Target, the transcriptional regulator MraZ from Iamia: MGHASVETEGEARRDDGPAPAPPSRLCGRFTNGIDAKSRVVMPAAFRAPFAADGGLITPWRGTCLAAMAPGEFDLYVARAAASLADAGEDVDRHLSTLWSSTVTFGLDLQGRLVLPEEVRSQVGITDEVRFQGRGRRVELWPGAITAEELDERADHLVTLGVVQSAYIPELES

Starting design, an 80-residue minibinder: SEKEKLEKLFKAVLENPSDKKVIQEFGDYVNELLQHGDQEKIDLKNEYLDEIIEIGQSPLSKGEKQEKMKKIYEKILKLQ

Predicted starting complex, target first:
Amino acid sequence: MGHASVETEGEARRDDGPAPAPPSRLCGRFTNGIDAKSRVVMPAAFRAPFAADGGLITPWRGTCLAAMAPGEFDLYVARAAASLADAGEDVDRHLSTLWSSTVTFGLDLQGRLVLPEEVRSQVGITDEVRFQGRGRRVELWPGAITAEELDERADHLVTLGVVQSAYIPELES
Amino acid sequence: SEKEKLEKLFKAVLENPSDKKVIQEFGDYVNELLQHGDQEKIDLKNEYLDEIIEIGQSPLSKGEKQEKMKKIYEKILKLQ
């Protein structure tokens, strides 16, 4: 008789620590203008992860900026470190560069963030930001970038193999 | 309509001019209506919303806040 026919899984991550934040499901695309004080409205659909503690913005493979809530950023750093170690890379040097290129941000009462010129110029953002939801992060792109350029830059994630395994067809049970 | 919803949200601000959530709901709708446009319109919209927030957080009386906020609201209407 078997209850065991379903597979089990032990979960090594169970512990007593604080519950992780609920997963974000950031999706969609929005374009907003930057004002003379370098402020831009974060789309309302993307604000909830950043409401309590703000977030971090870091260059994303030289093509855009990525905004993540602090917990999500910590997970990203941990995964990046593991990946670099597995590849035999100098983990400390790469993470030092990551942190030196990262800034924190908050949202004001109107949902605006300050995106300083020295940060946005690294990826060619001038007077408009195109916000792109990517599940657990928001990407910030130049308003002038074309859909073809977005698709080409996104291919770096496929080259790293980060996304490919998410689409394995399921078998029934 | 857009004008009716904007007026309703602004009326709520006048009833509770120190309430940050009420001001935020008004500002969110202003931002929704004026998210795009030329640079001058975006700058003025943000300047007017900053002024409303500043007035709401000030030590002015409710009546003084209402009077100042109505003047700014007229400017916001002209941006549409």

The site spans target strands carrying T31 to G33, R39, V41 and R112, loops at I34 to A36 and L109 to Q110, and the helical residue R47. The binder's second helix lies against target L109, R47 and V41, and the loop that follows reaches target T31. Its third helix runs from target G33 and D35 past R39 and R112 to Q110. All structures and binding effects described here are computed, with none measured.

## Design 1: Q35N and H36R

Both mutations fall in the binder's loop, where Q35 only grazes target N32 and G33, and H36 rests on target T31 and hydrogen-bonds to its backbone. The design outperforms the start in silico and becomes the incumbent, on which further mutations are made. N35 packs against and hydrogen-bonds to target N32, while its backbone bonds to that of target G33. R36 stays against T31 without the backbone bond and forms a salt bridge with target E128. These gains plausibly outweigh the loss of binder I42's contact with G33, though this comparison cannot divide the credit.

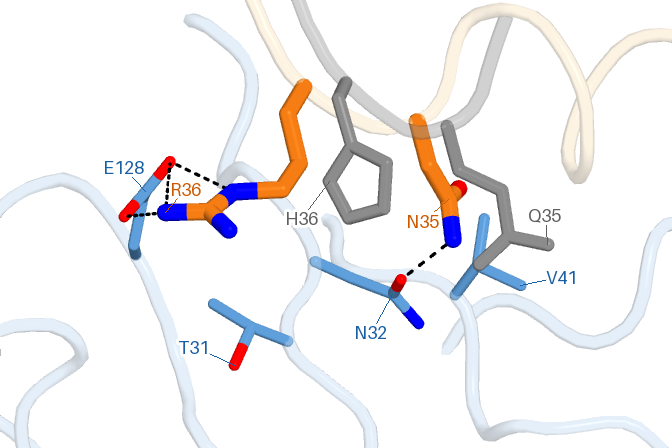
Q35N and H36R, with old side chains in gray, new ones in orange, and target T31, N32, V41 and E128 in blue. Each close-up shows one of several predicted models, with close polar atoms joined by dashes; a bond that most other predictions lack is treated as absent in the text.

## Design 2: D28E

Binder D28, on the second helix, forms a salt bridge with target R47. Lengthened to glutamate, it underperforms in silico, and aspartate stays. The bridge survives and binder N31 gains a hydrogen bond to the target Q110 backbone, but packing is lost between binder N35 and target N32, and between binder I53 and target L109. Accommodating the extra methylene may shift the binder.

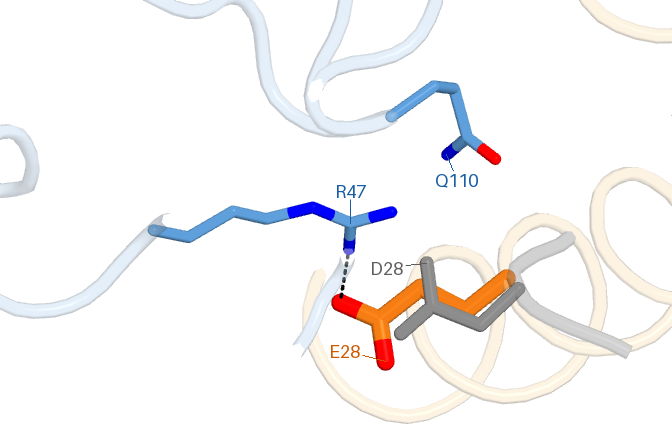
D28E beside target R47 and Q110.

## Design 3: E15A

E15 sits on the binder's first helix and has no persistent contact with the target. The alanine design roughly matches the incumbent in silico and is not adopted. A15 is likewise out of contact, which probably explains the indifference. Elsewhere, binder N35 trades packing against target N32 for a hydrogen bond to the target T31 backbone.

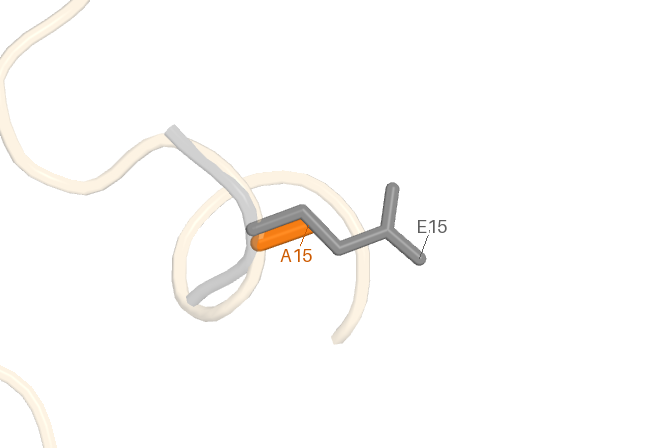
E15A, with no target residue near enough to draw.

## Design 4: R36H

This mutation restores the original histidine in place of binder R36, which touches target T31 and pairs with target E128. In silico, the reversion underperforms, so R36 remains. H36 still lies against T31 but offers E128 a hydrogen bond in place of the salt bridge. With binder N35 unchanged, the comparison isolates a benefit of arginine, probably its positive charge, since histidine is mostly neutral.

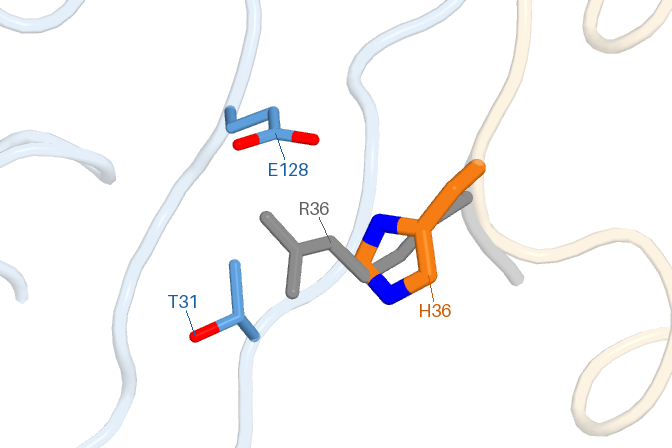
R36H with target T31 and E128.

## Design 5: R36Y

Tyrosine now replaces the same binder arginine, the partner of target T31 and E128. The design underperforms the incumbent in silico and is dropped. Y36 makes no lasting contact with the target. A rigid, uncharged ring seems a poor substitute for a flexible chain that can lie along T31 and still reach the carboxylate.

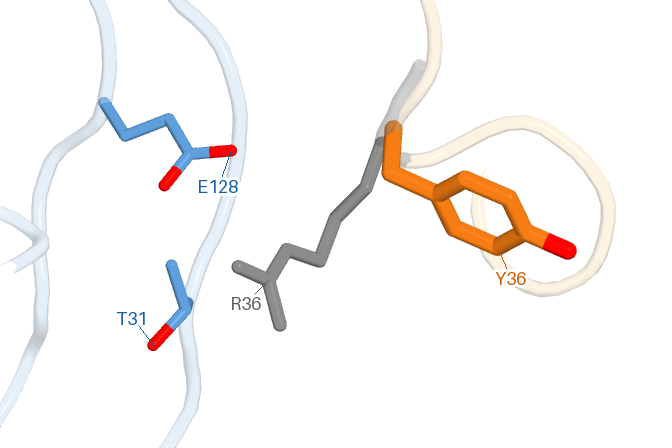
R36Y near target T31 and E128.

## Design 6: I23Y and N31Y

Two tyrosines enter the binder's second helix, where I23 brushes target Q110 and N31 packs against target V41. This design underperforms by a wide margin in silico and is discarded. No reliable binding pose emerges, so there are no new contacts to interpret. Crowding near V41 is possible, but either mutation could be responsible.

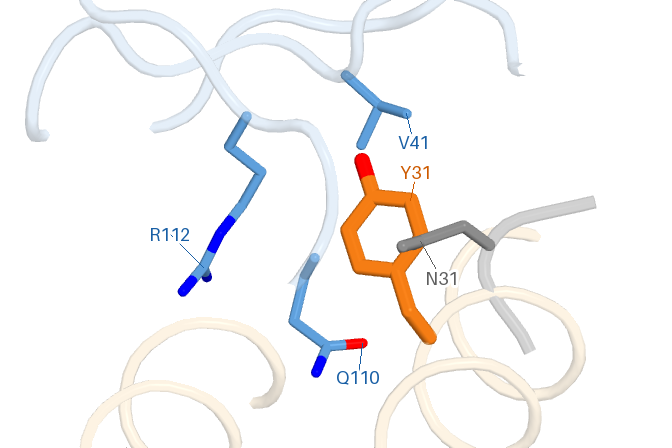
N31Y among target V41, Q110 and R112.

## Design 7: Q24G

In the incumbent, Q24 of the binder's second helix makes only glancing contact with target R47, L109 and Q110. Removing its side chain gives a design that underperforms in silico and is not kept. G24 merely skims L109 and Q110, so the contacts explain little. Glycine may destabilize the helix, and it has no side chain to offer the target leucine.

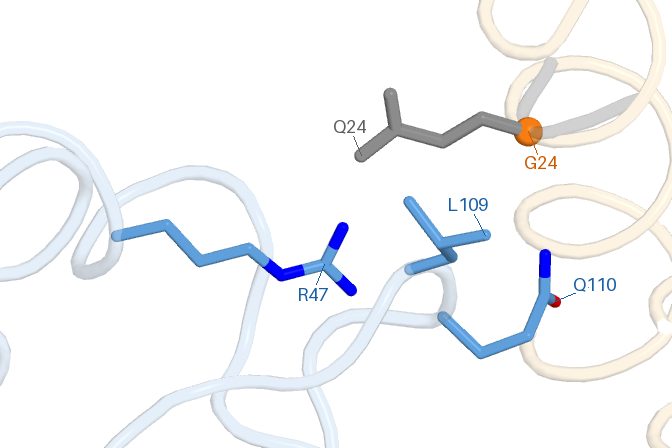
Q24G facing target R47, L109 and Q110.

## Design 8: N35A

Binder N35 packs against and hydrogen-bonds to target N32, and shares a backbone hydrogen bond with target G33. Alanine here outperforms asparagine in silico, making this the new incumbent. A35 gives up the N32 contacts but retains the backbone bond, and binder I42 settles back against G33. The backbone pairing appears to be what matters, and a small side chain may let the loop and the adjoining helix seat more closely.

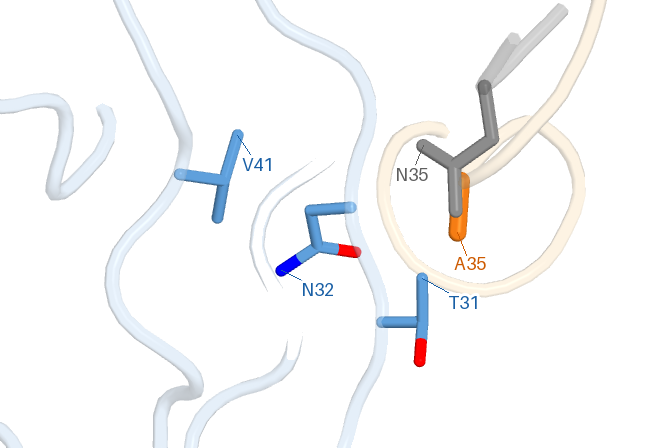
N35A with target T31, N32 and V41.

## Design 9: D28E

Glutamate again replaces binder D28, the salt-bridge partner of target R47, this time with A35 in the loop. The result underperforms in silico, leaving the incumbent in place. E28 lies against target Q110 and no longer pairs with R47, and the bridge from binder R36 to target E128 also disappears. Binder Q24, N31 and A35 gain contacts with target L109, Q110 and N32, respectively, apparently without compensating. In both backgrounds, the longer acid seems to disturb the fit well beyond its own position.

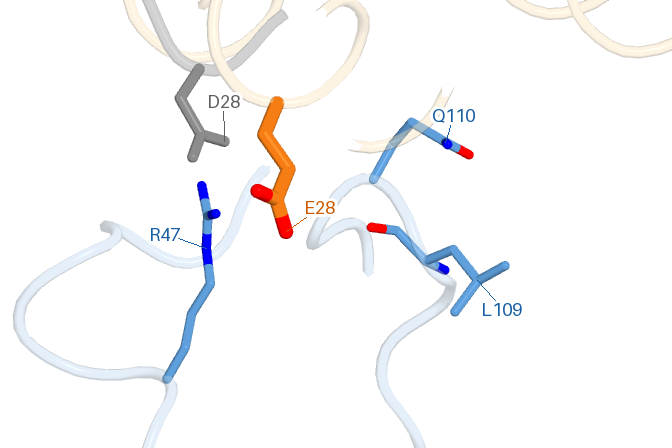
D28E among target R47, L109 and Q110.

## Design 10: Q24V

Valine takes the place of binder Q24, which only lightly touches target R47, L109 and Q110. The design outperforms the incumbent in silico and succeeds it. V24 packs against L109 and makes a backbone hydrogen bond with Q110, which also gains a hydrogen bond from binder D28. Some packing is lost, from binder N46 to target D35 and from binder I53 to Q110. Together with the glycine result, this suggests that L109 favors a compact nonpolar neighbor over a flexible amide or an empty space.

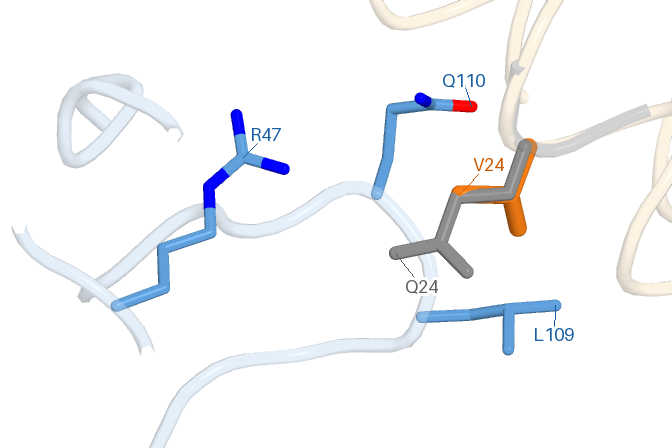
Q24V beside target R47, L109 and Q110.

## Design 11: K45Q and N46E

On the binder's third helix, K45 grazes target V41, while N46 hydrogen-bonds to target D35 and R112. With both mutated, the design greatly underperforms in silico, and neither change is kept. The binder cannot be placed on the target with confidence. An amide can serve an acid and a base at once, whereas E46 would probably repel D35, although a contribution from K45Q cannot be excluded.

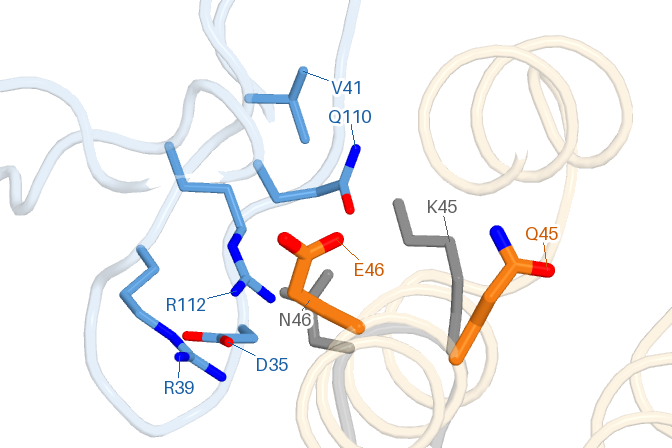
N46E and K45Q laid onto the earlier design's pose, with target D35, R39, V41, Q110 and R112.

## Design 12: D28N

Binder D28 now combines its salt bridge to target R47 with a hydrogen bond to target Q110. Asparagine, similar in size but neutral, underperforms in silico and is not adopted. N28 keeps only a hydrogen bond to R47. Q110 also loses its contacts with binder V24 and L49, while regaining that with binder I53. Alongside the glutamate designs, this implies that both charge and short reach matter here.

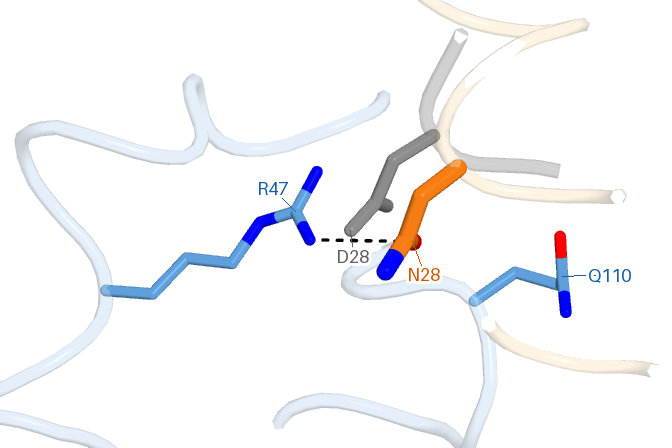
D28N with target R47 and Q110.

## Design 13: Q39N

Q39, early in the binder's third helix, hydrogen-bonds to the backbone of target I34. The shorter amide performs about level with it in silico, and the incumbent keeps glutamine. N39 loses the bond and scarcely reaches target I34 and D127, which suggests that this interaction contributes little.

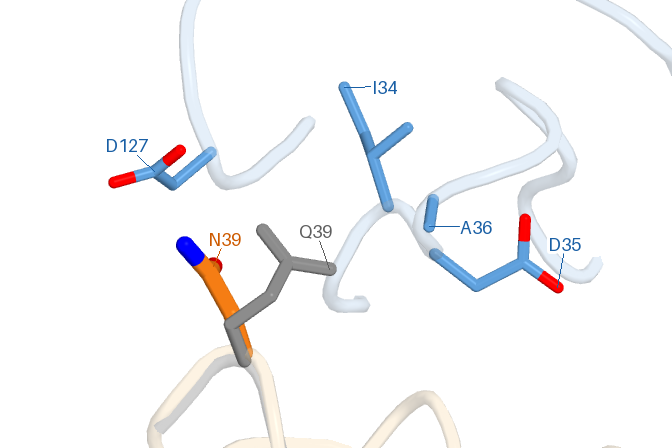
Q39N near target I34, D35, A36 and D127.

## Design 14: R36Q and I42F

These mutations replace binder R36, which engages target T31 and E128, and binder I42, which rests against target G33 and D35 from the third helix. In silico, the pair underperforms severely and is set aside. No dependable pose is found. Glutamine cannot form the salt bridge, and phenylalanine may be too bulky so near the target backbone, but their effects are not separated.

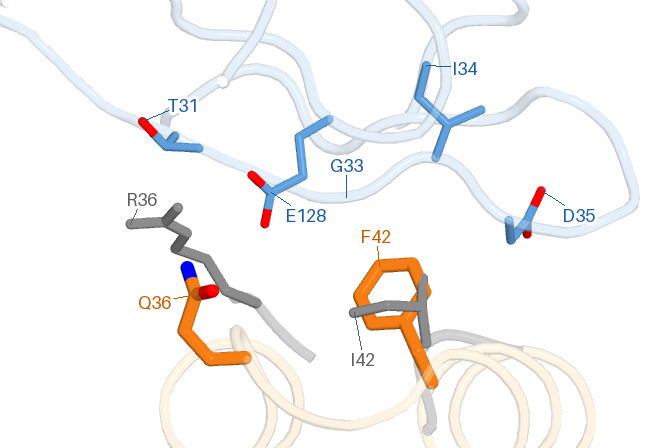
I42F and R36Q with target T31, G33, I34, D35 and E128.

## Design 15: K20R and L49W

Binder K20, on the second helix, leans against target L109, and binder L49, on the third, against target Q110. Enlarging both produces a design that underperforms heavily in silico, so the incumbent stands. R20 and W49 keep the same partners, yet hydrogen bonds vanish from binder V24 and D28 to Q110, and from binder N46 to target R112. The added bulk may push the target loop out of position, though neither mutation is tested alone.

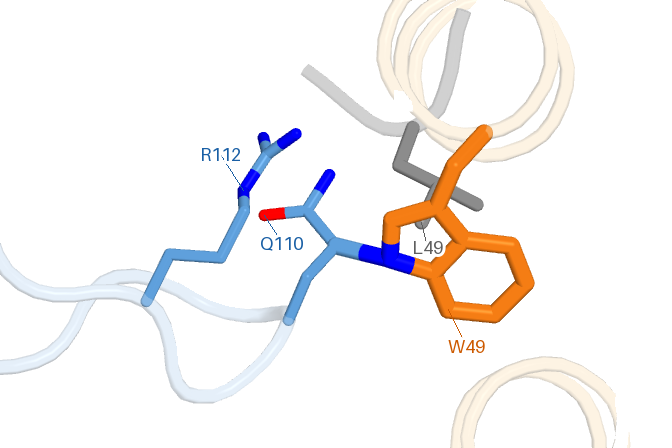
L49W beside target Q110 and R112.

## Design 16: I42M and K45M

Methionines replace binder I42, which packs against target G33 and D35, and binder K45, which brushes target V41. The design underperforms the incumbent by a large margin in silico and is not retained. Its placement is too uncertain for contacts to explain the result. Losing isoleucine's branched shape, lysine's charge or both could be the cause.

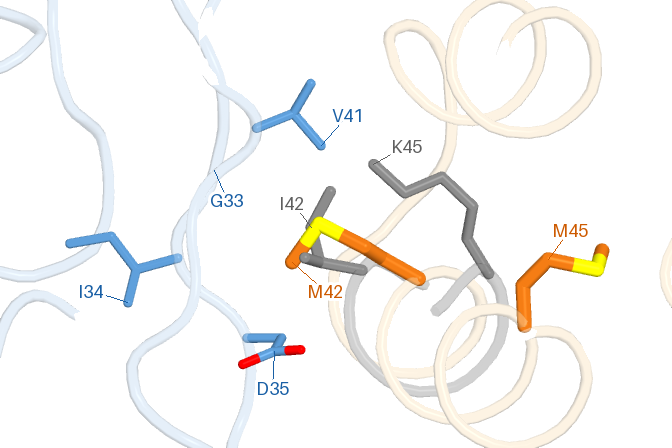
I42M and K45M with target G33, I34, D35 and V41.

## The resulting design

Design 10 is the best overall, carrying Q24V, Q35A (by way of asparagine) and H36R, and it far outperforms the start in silico. Its interface is predicted with confidence.

Final sequence: SEKEKLEKLFKAVLENPSDKKVIVEFGDYVNELLARGDQEKIDLKNEYLDEIIEIGQSPLSKGEKQEKMKKIYEKILKLQ

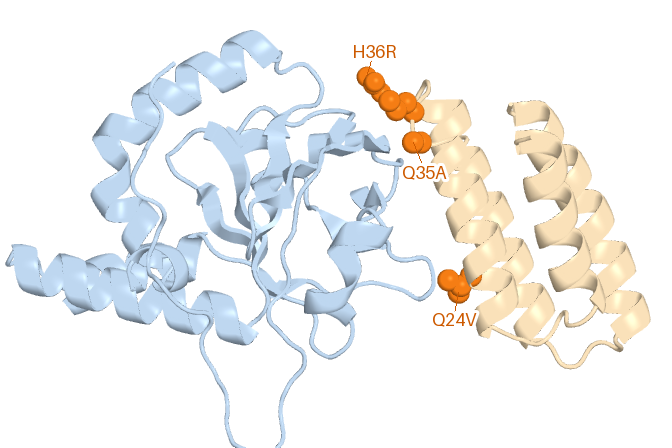
The whole final complex, with the target in pale blue, the binder in pale orange and side chains that differ from the start as orange spheres.

## What the predictions favor

On the binder's second helix, the predictions favor a compact nonpolar residue at position 24, against target L109, and aspartate at 28, engaging target R47 and Q110. In the loop, they favor a small side chain at 35, whose backbone pairs with target G33, and arginine at 36, opposite target E128. Single mutations argue against glycine at 24, glutamate or asparagine at 28, and histidine or tyrosine at 36.

The third helix supplies much of the remaining modelled interface. Binder I42, L49 and I53 provide aliphatic packing, the N46 amide links target D35 and R112, and binder D50 pairs with target R39 and R112. Binder D43 hydrogen-bonds to the target A36 backbone despite lying near the like charge of target D35. None of these binder positions is varied alone, so their requirements are inferred. Binder positions 15 and 39 tolerate the substitutions tried.

The largest predicted losses come from paired mutations that add aromatic bulk at the interface, put an acid at binder position 46 beside target D35, or replace binder I42 and K45 together. Individual blame remains unresolved, but the predictions favor avoiding these combinations and keeping a close-fitting surface with charges complementary to the target's.